Nanobody against a plasmid stabilization protein: working through a greasy helical site with a polar rim

The chemical problem here is a mixed surface. The target is a plasmid stabilization protein from unclassified Bacteroidota (the sequence may be one domain of it), and the site offers oily side chains for packing, with histidines, an asparagine and charged residues close by. A binder has to fill the first without stranding the second. Structures and binding changes alike are a computational model's predictions, not observations.

Target sequence: MELIVNGQFYRDISNYTNHHLLGEINKAMSVVENSQNINQIQYLKKLAQYKIHYRIQVANDYRIGIIIRGNTVWFARFGHRNIFYKKLFP
Starting nanobody: QVQLVESGGGLVQPRGSLRLSCAASGFTFSSYLMSWYRQAPGKEREMVSTIFPVPGITNYSDSVKGRFTISRDNAKNTVYLHMNSLKPEDTAVYYCNAYWGDDDPWGQGTQVTVSS

Numbering runs sequentially along each chain. On the target, helices supply most of the site: F9, I13, L22, I25 and M29 are the oily part, while H19, H20, E24, N26, K27 and E33 are polar or charged. Strand residues L3 and V5 sit at one side. In the starting nanobody, CDR1 residue L33 and CDR2 residues T50, F52, V54 and I57 cover the oily part, while CDR3 residues Y99 and D104 hydrogen-bond to E24 and H19.

1. Taken on its own, N to G at position 59 is predicted to disfavor binding. N59 is at the end of CDR2, where its side chain hydrogen-bonds to the target's backbone at I13 and Y16 and packs against L22. Glycine has no side chain to do any of that, which probably explains the loss. The model doesn't settle on a placement for this mutant, so there are no new contacts to read. N59 stays.

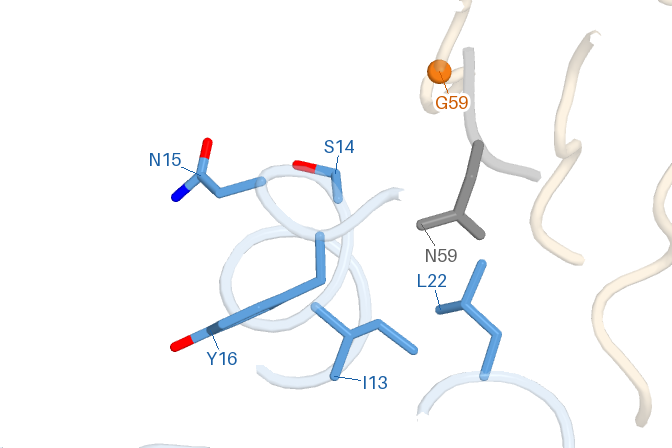
Close-up of N59G, with the old side chain gray, the new one orange, and target residues I13, S14, N15, Y16 and L22 blue. In every panel, a dashed line is a polar contact in that particular model; the discussion ignores those that don't recur across predictions.

2. In the S to T variant at position 35, the predicted interaction with the target is weakened. S35 is in CDR1 and only grazes the target's H19. Threonine keeps the hydroxyl but adds a methyl group, so crowding is a reasonable guess. It remains a guess, because the mutant's placement is uncertain. The best design so far is still the starting one.

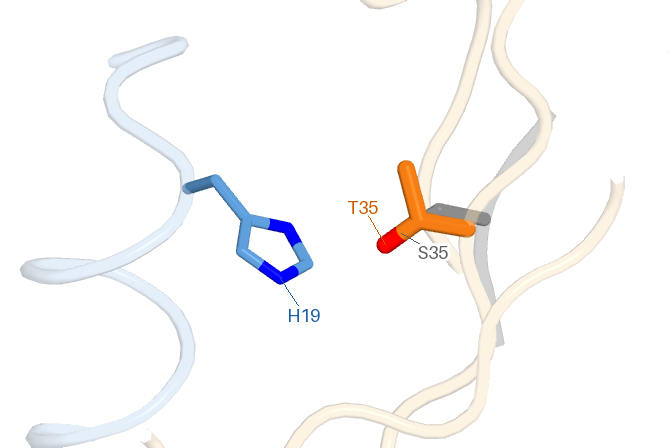
Close-up of S35T beside target residue H19.

3. Y to D at position 99 appears to impair binding badly, by the model's estimate. Y99, in CDR3, packs on H19, G23 and K27 of the target and hydrogen-bonds to E24. Aspartate is smaller, has no ring, and would bring a negative charge towards the acidic E24. Lost packing and repulsion are both plausible reasons, though the model gives no dependable pose for the mutant. Y99 is kept.

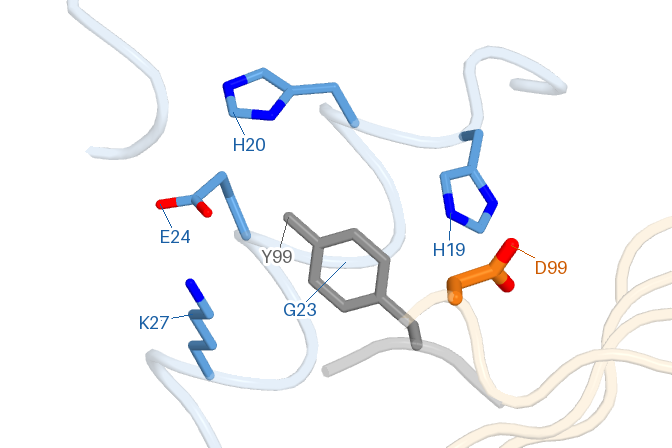
Close-up of Y99D, the variant laid onto the earlier design's pose, with target residues H19, H20, G23, E24 and K27.

4. Let's talk about S to K at position 31. It is predicted to help binding to the target, by a large margin. S31 is in CDR1 and makes only slight contact with the target's N26. In the mutant, K31 hydrogen-bonds to N26 through its own backbone, not through its charged end. That new bond may contribute, but it looks small for so large a gain, and the contacts don't show what else is at work. K31 is carried forward in the best design so far.

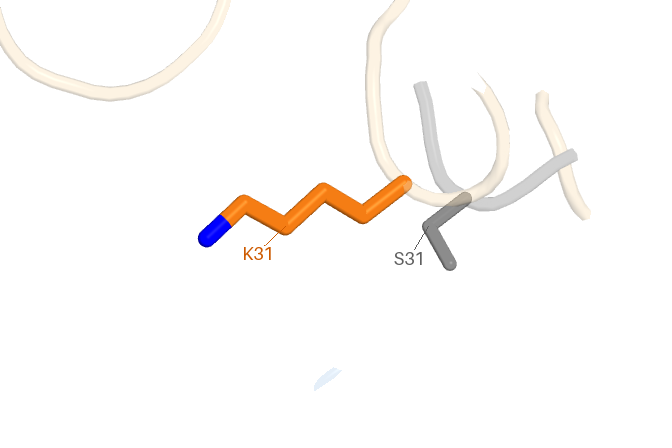
Close-up of S31K, with no target residue close enough to be drawn.

5. Put simply, L to A at position 33 is predicted to make this binder stick to the target much less tightly. L33 is in CDR1 and packs on L22 and N26 of the target. Alanine is still nonpolar but much smaller, so the likely problem is an unfilled space against the helix. The mutant's pose is too uncertain to confirm that. L33 stays.

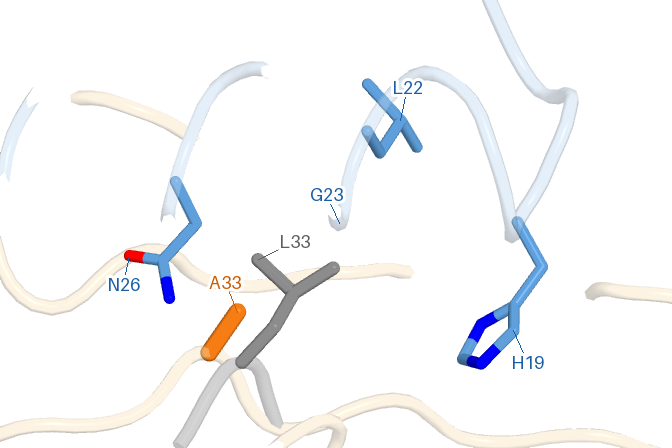
Close-up of L33A with target residues H19, L22, G23 and N26.

6. Taken on its own, Y to A at position 32 is expected to disfavor binding. This CDR1 residue touches N26 only lightly, before and after. Elsewhere the mutant gains packing of Y37 on H19, a Y99 hydrogen bond to E24 and a D102 salt bridge with K27, while Y99 loses packing on H20 and W100 loses packing on K27. Those gains evidently don't compensate. Losing the bulky ring is the likeliest cause, and Y32 is retained.

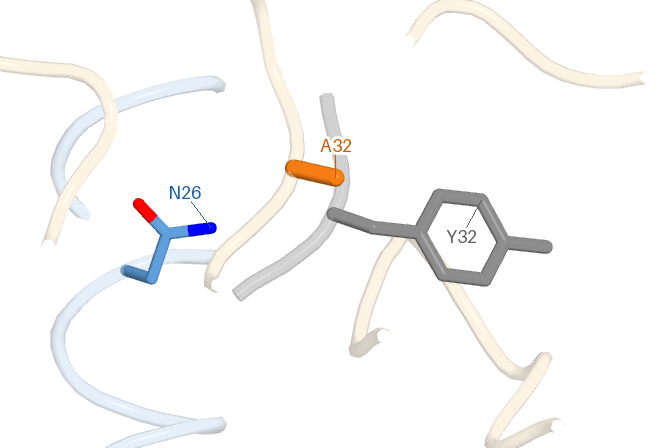
Close-up of Y32A beside target residue N26.

7. In the P to S variant at position 53, the interaction with the target is predicted to be strengthened. P53, in CDR2, packs on the target's N26. S53 instead hydrogen-bonds to N26 through both its backbone and its side chain. L33 also picks up packing on H19 and G23, and Y37 a hydrogen bond to the backbone of T17, while I57 loses I13 and Y99 loses a hydrogen bond to H20. A small polar residue facing a polar asparagine is a sensible explanation. S53 joins K31 in the best design so far.

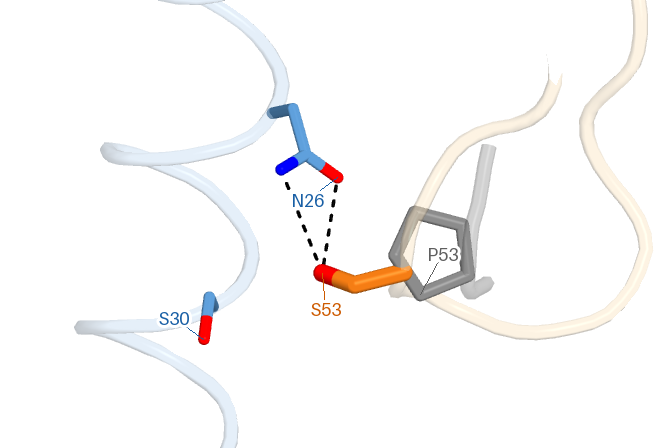
Close-up of P53S with target residues N26 and S30.

8. Y to F at position 32 appears to have no real effect on predicted binding. The only chemical difference is the missing hydroxyl, and F32 brushes N26 just as Y32 does. Set beside the alanine mutant, this suggests that the aromatic ring matters here and the hydroxyl doesn't. With nothing gained, the best design so far keeps Y32.

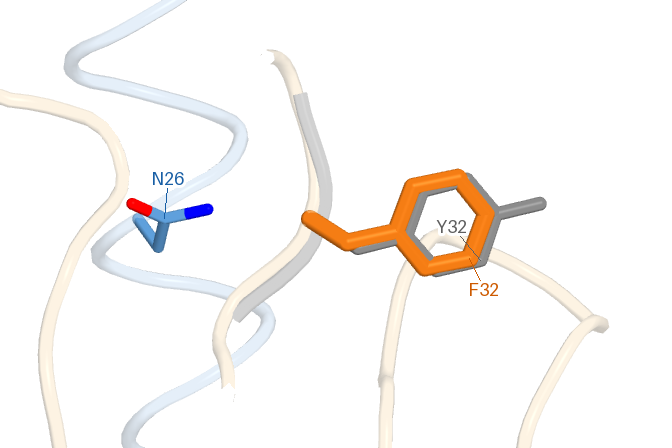
Close-up of Y32F beside target residue N26.

9. Let's talk about V to F at position 54. It isn't predicted to change binding to the target noticeably. V54 is in CDR2 and packs on L3 and M29. The larger F54 keeps both and adds V5, but D104, over in CDR3, loses its packing on H19. The extra oily contact may simply be offset by that loss. V54 stays.

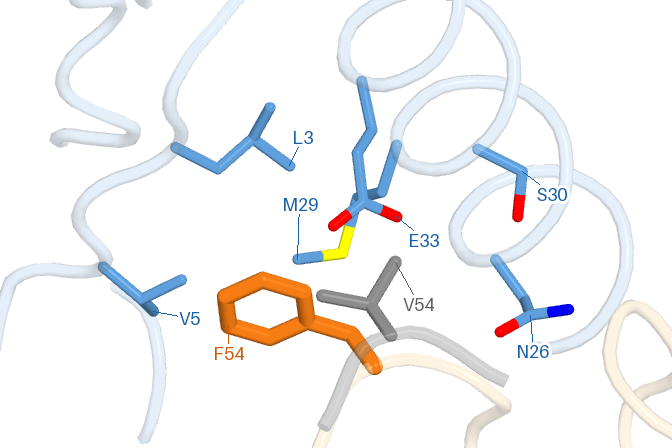
Close-up of V54F with target residues L3, V5, N26, M29, S30 and E33.

10. Put simply, S to D at position 35 is predicted to make this binder stick to the target far less tightly. On paper it looks attractive, since D35 gains a hydrogen bond to H19, N97 gains another, and Y99 gains one to H20. Against that, K31 loses its backbone bond to N26, and L33 loses packing on H19 and G23. A plausible reading is that a charged, larger group is costly in this spot, which also suits the poor showing of threonine. S35 is kept.

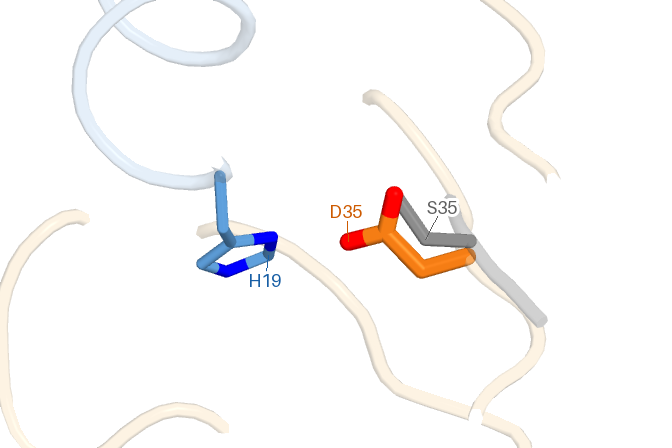
Close-up of S35D beside target residue H19.

11. Taken on its own, T to I at position 58 appears to be binding-neutral in the model. T58, in CDR2, hydrogen-bonds to the target's Y10 through its backbone, and in the mutant I58 has no steady contact with the target at all. The contacts alone would suggest a loss, so they don't explain this result. At most, that bond looks dispensable. T58 remains.

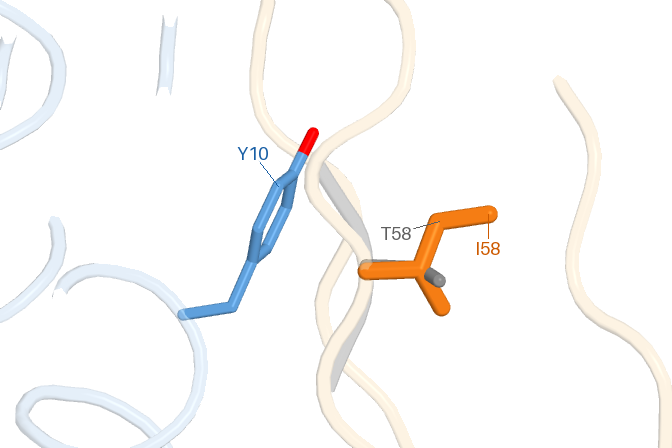
Close-up of T58I beside target residue Y10.

12. In the P to G variant at position 55, the interaction with the target is predicted to be strengthened. P55 is in CDR2 and just reaches E33; G55 just reaches V5 and M29. The bigger differences are at its neighbors, as V54 gains packing on S30 and I57 gains F9 and I13. D104 loses its packing on H19. Glycine is far more flexible than proline, so the loop may be settling better onto the oily surface. G55 is carried forward with K31 and S53.

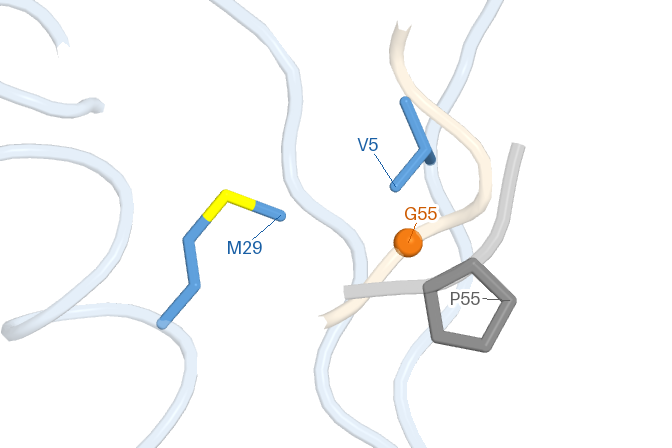
Close-up of P55G, the old binder laid onto the new pose, with target residues V5 and M29.

13. N to T at position 97 appears to have no clear effect on predicted binding. This CDR3 residue skims H19 in either form. The mutant gains Y99 packing on E24 but loses the K31 backbone bond to N26 and L33 packing on H19 and G23. The same K31 and L33 losses appeared with D35, which fared far worse, so they probably aren't decisive by themselves. N97 stays.

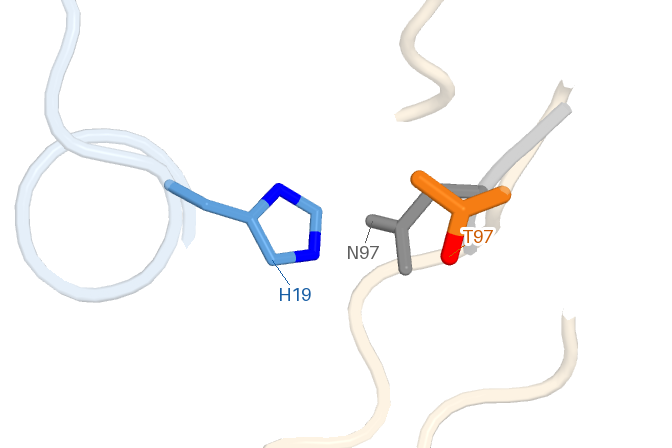
Close-up of N97T beside target residue H19.

14. Let's talk about G to R at position 55. It isn't predicted to change binding to the target much. The R55 side chain hydrogen-bonds to the backbone of L3, and V54 gains a backbone bond to N26. In exchange, V54 loses packing on L3, and I57 loses V5 and F9. New polar contacts seem to be paid for with oily ones. The best design so far keeps G55.

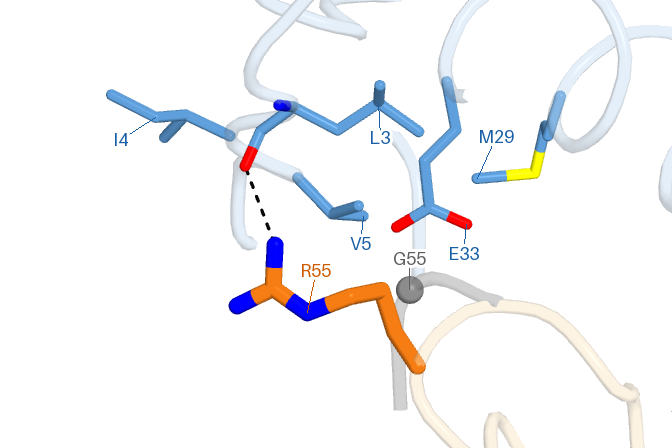
Close-up of G55R with target residues L3, I4, V5, M29 and E33.

15. Put simply, V to K at position 54 is predicted to make this binder stick to the target less tightly. V54 packs on L3, M29 and S30. K54 keeps L3 and forms a salt bridge with E33, but drops M29 and S30. The likely lesson is that one charge pair at this spot doesn't repay the lost packing. V54 is retained.

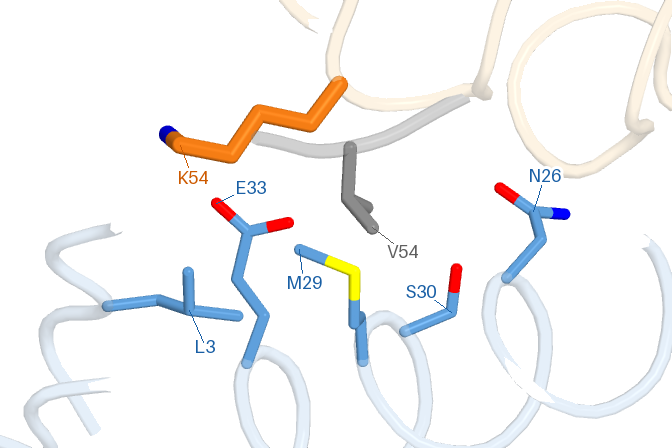
Close-up of V54K with target residues L3, N26, M29, S30 and E33.

16. Taken on its own, K to Y at position 31 looks binding-neutral by prediction. Y31 keeps the backbone hydrogen bond to N26, even though the side chain is now aromatic and uncharged. So lysine's positive charge doesn't seem essential at this position. K31 stays in the best design so far.

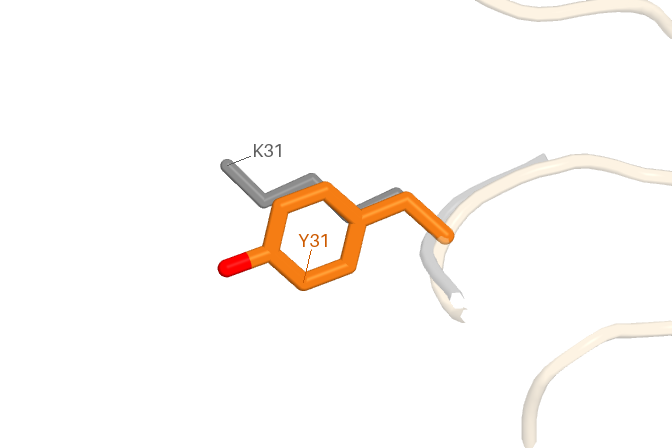
Close-up of K31Y, with no target residue close enough to be drawn.

17. In the L to I variant at position 33, the predicted interaction with the target is preserved. I33 still packs on L22, G23 and N26 but gives up H19. Elsewhere, V54 loses L3, and N59 loses its side-chain bond to the backbone of I13. Since alanine did so badly here, similar oily bulk is probably what counts, more than the exact branching. L33 is kept.

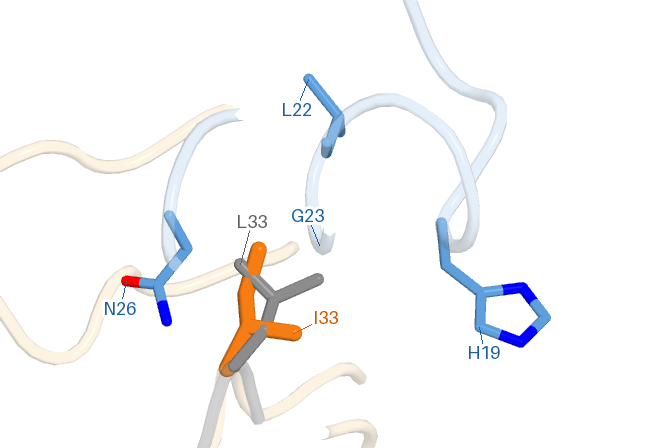
Close-up of L33I with target residues H19, L22, G23 and N26.

The overall best is therefore the starting nanobody with K31, S53 and G55, predicted to bind far better than the original.

Final nanobody: QVQLVESGGGLVQPRGSLRLSCAASGFTFSKYLMSWYRQAPGKEREMVSTIFSVGGITNYSDSVKGRFTISRDNAKNTVYLHMNSLKPEDTAVYYCNAYWGDDDPWGQGTQVTVSS

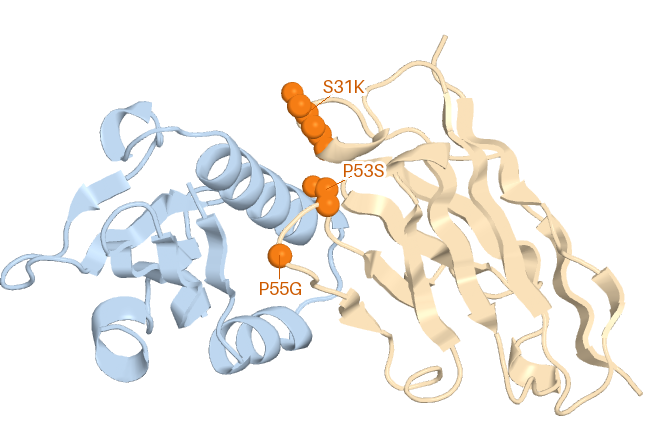
The whole final complex, with the target pale blue, the binder pale orange, and the side chains that differ from the start as orange spheres.

So what does this target want from a binder? The predictions favor an oily core with polar contacts around it. Position 33 needs a leucine-sized oily side chain against L22. Position 54 does best with an oily residue near L3 and M29; phenylalanine is tolerated, lysine is not. F52 and I57 also pack on this surface, but neither was varied, so their importance is inferred from contacts alone.

Around that core, keep N59 for its bonds to the target's backbone, and keep an aromatic ring at 32. Keep Y99 too, which both packs and hydrogen-bonds to E24; aspartate is the only replacement tried there. At 53, serine suits N26 better than proline does. At 31, lysine and tyrosine both look good, so the charge isn't the point. At 55, glycine is predicted to beat proline and arginine matches glycine, which hints that avoiding proline matters more than adding a particular side chain.

What to avoid is enlarging or charging position 35, shrinking 33, or trading oily packing at 54 for a salt bridge. A new hydrogen bond is not enough to recommend a change; D35 gained one and was still predicted to be far worse.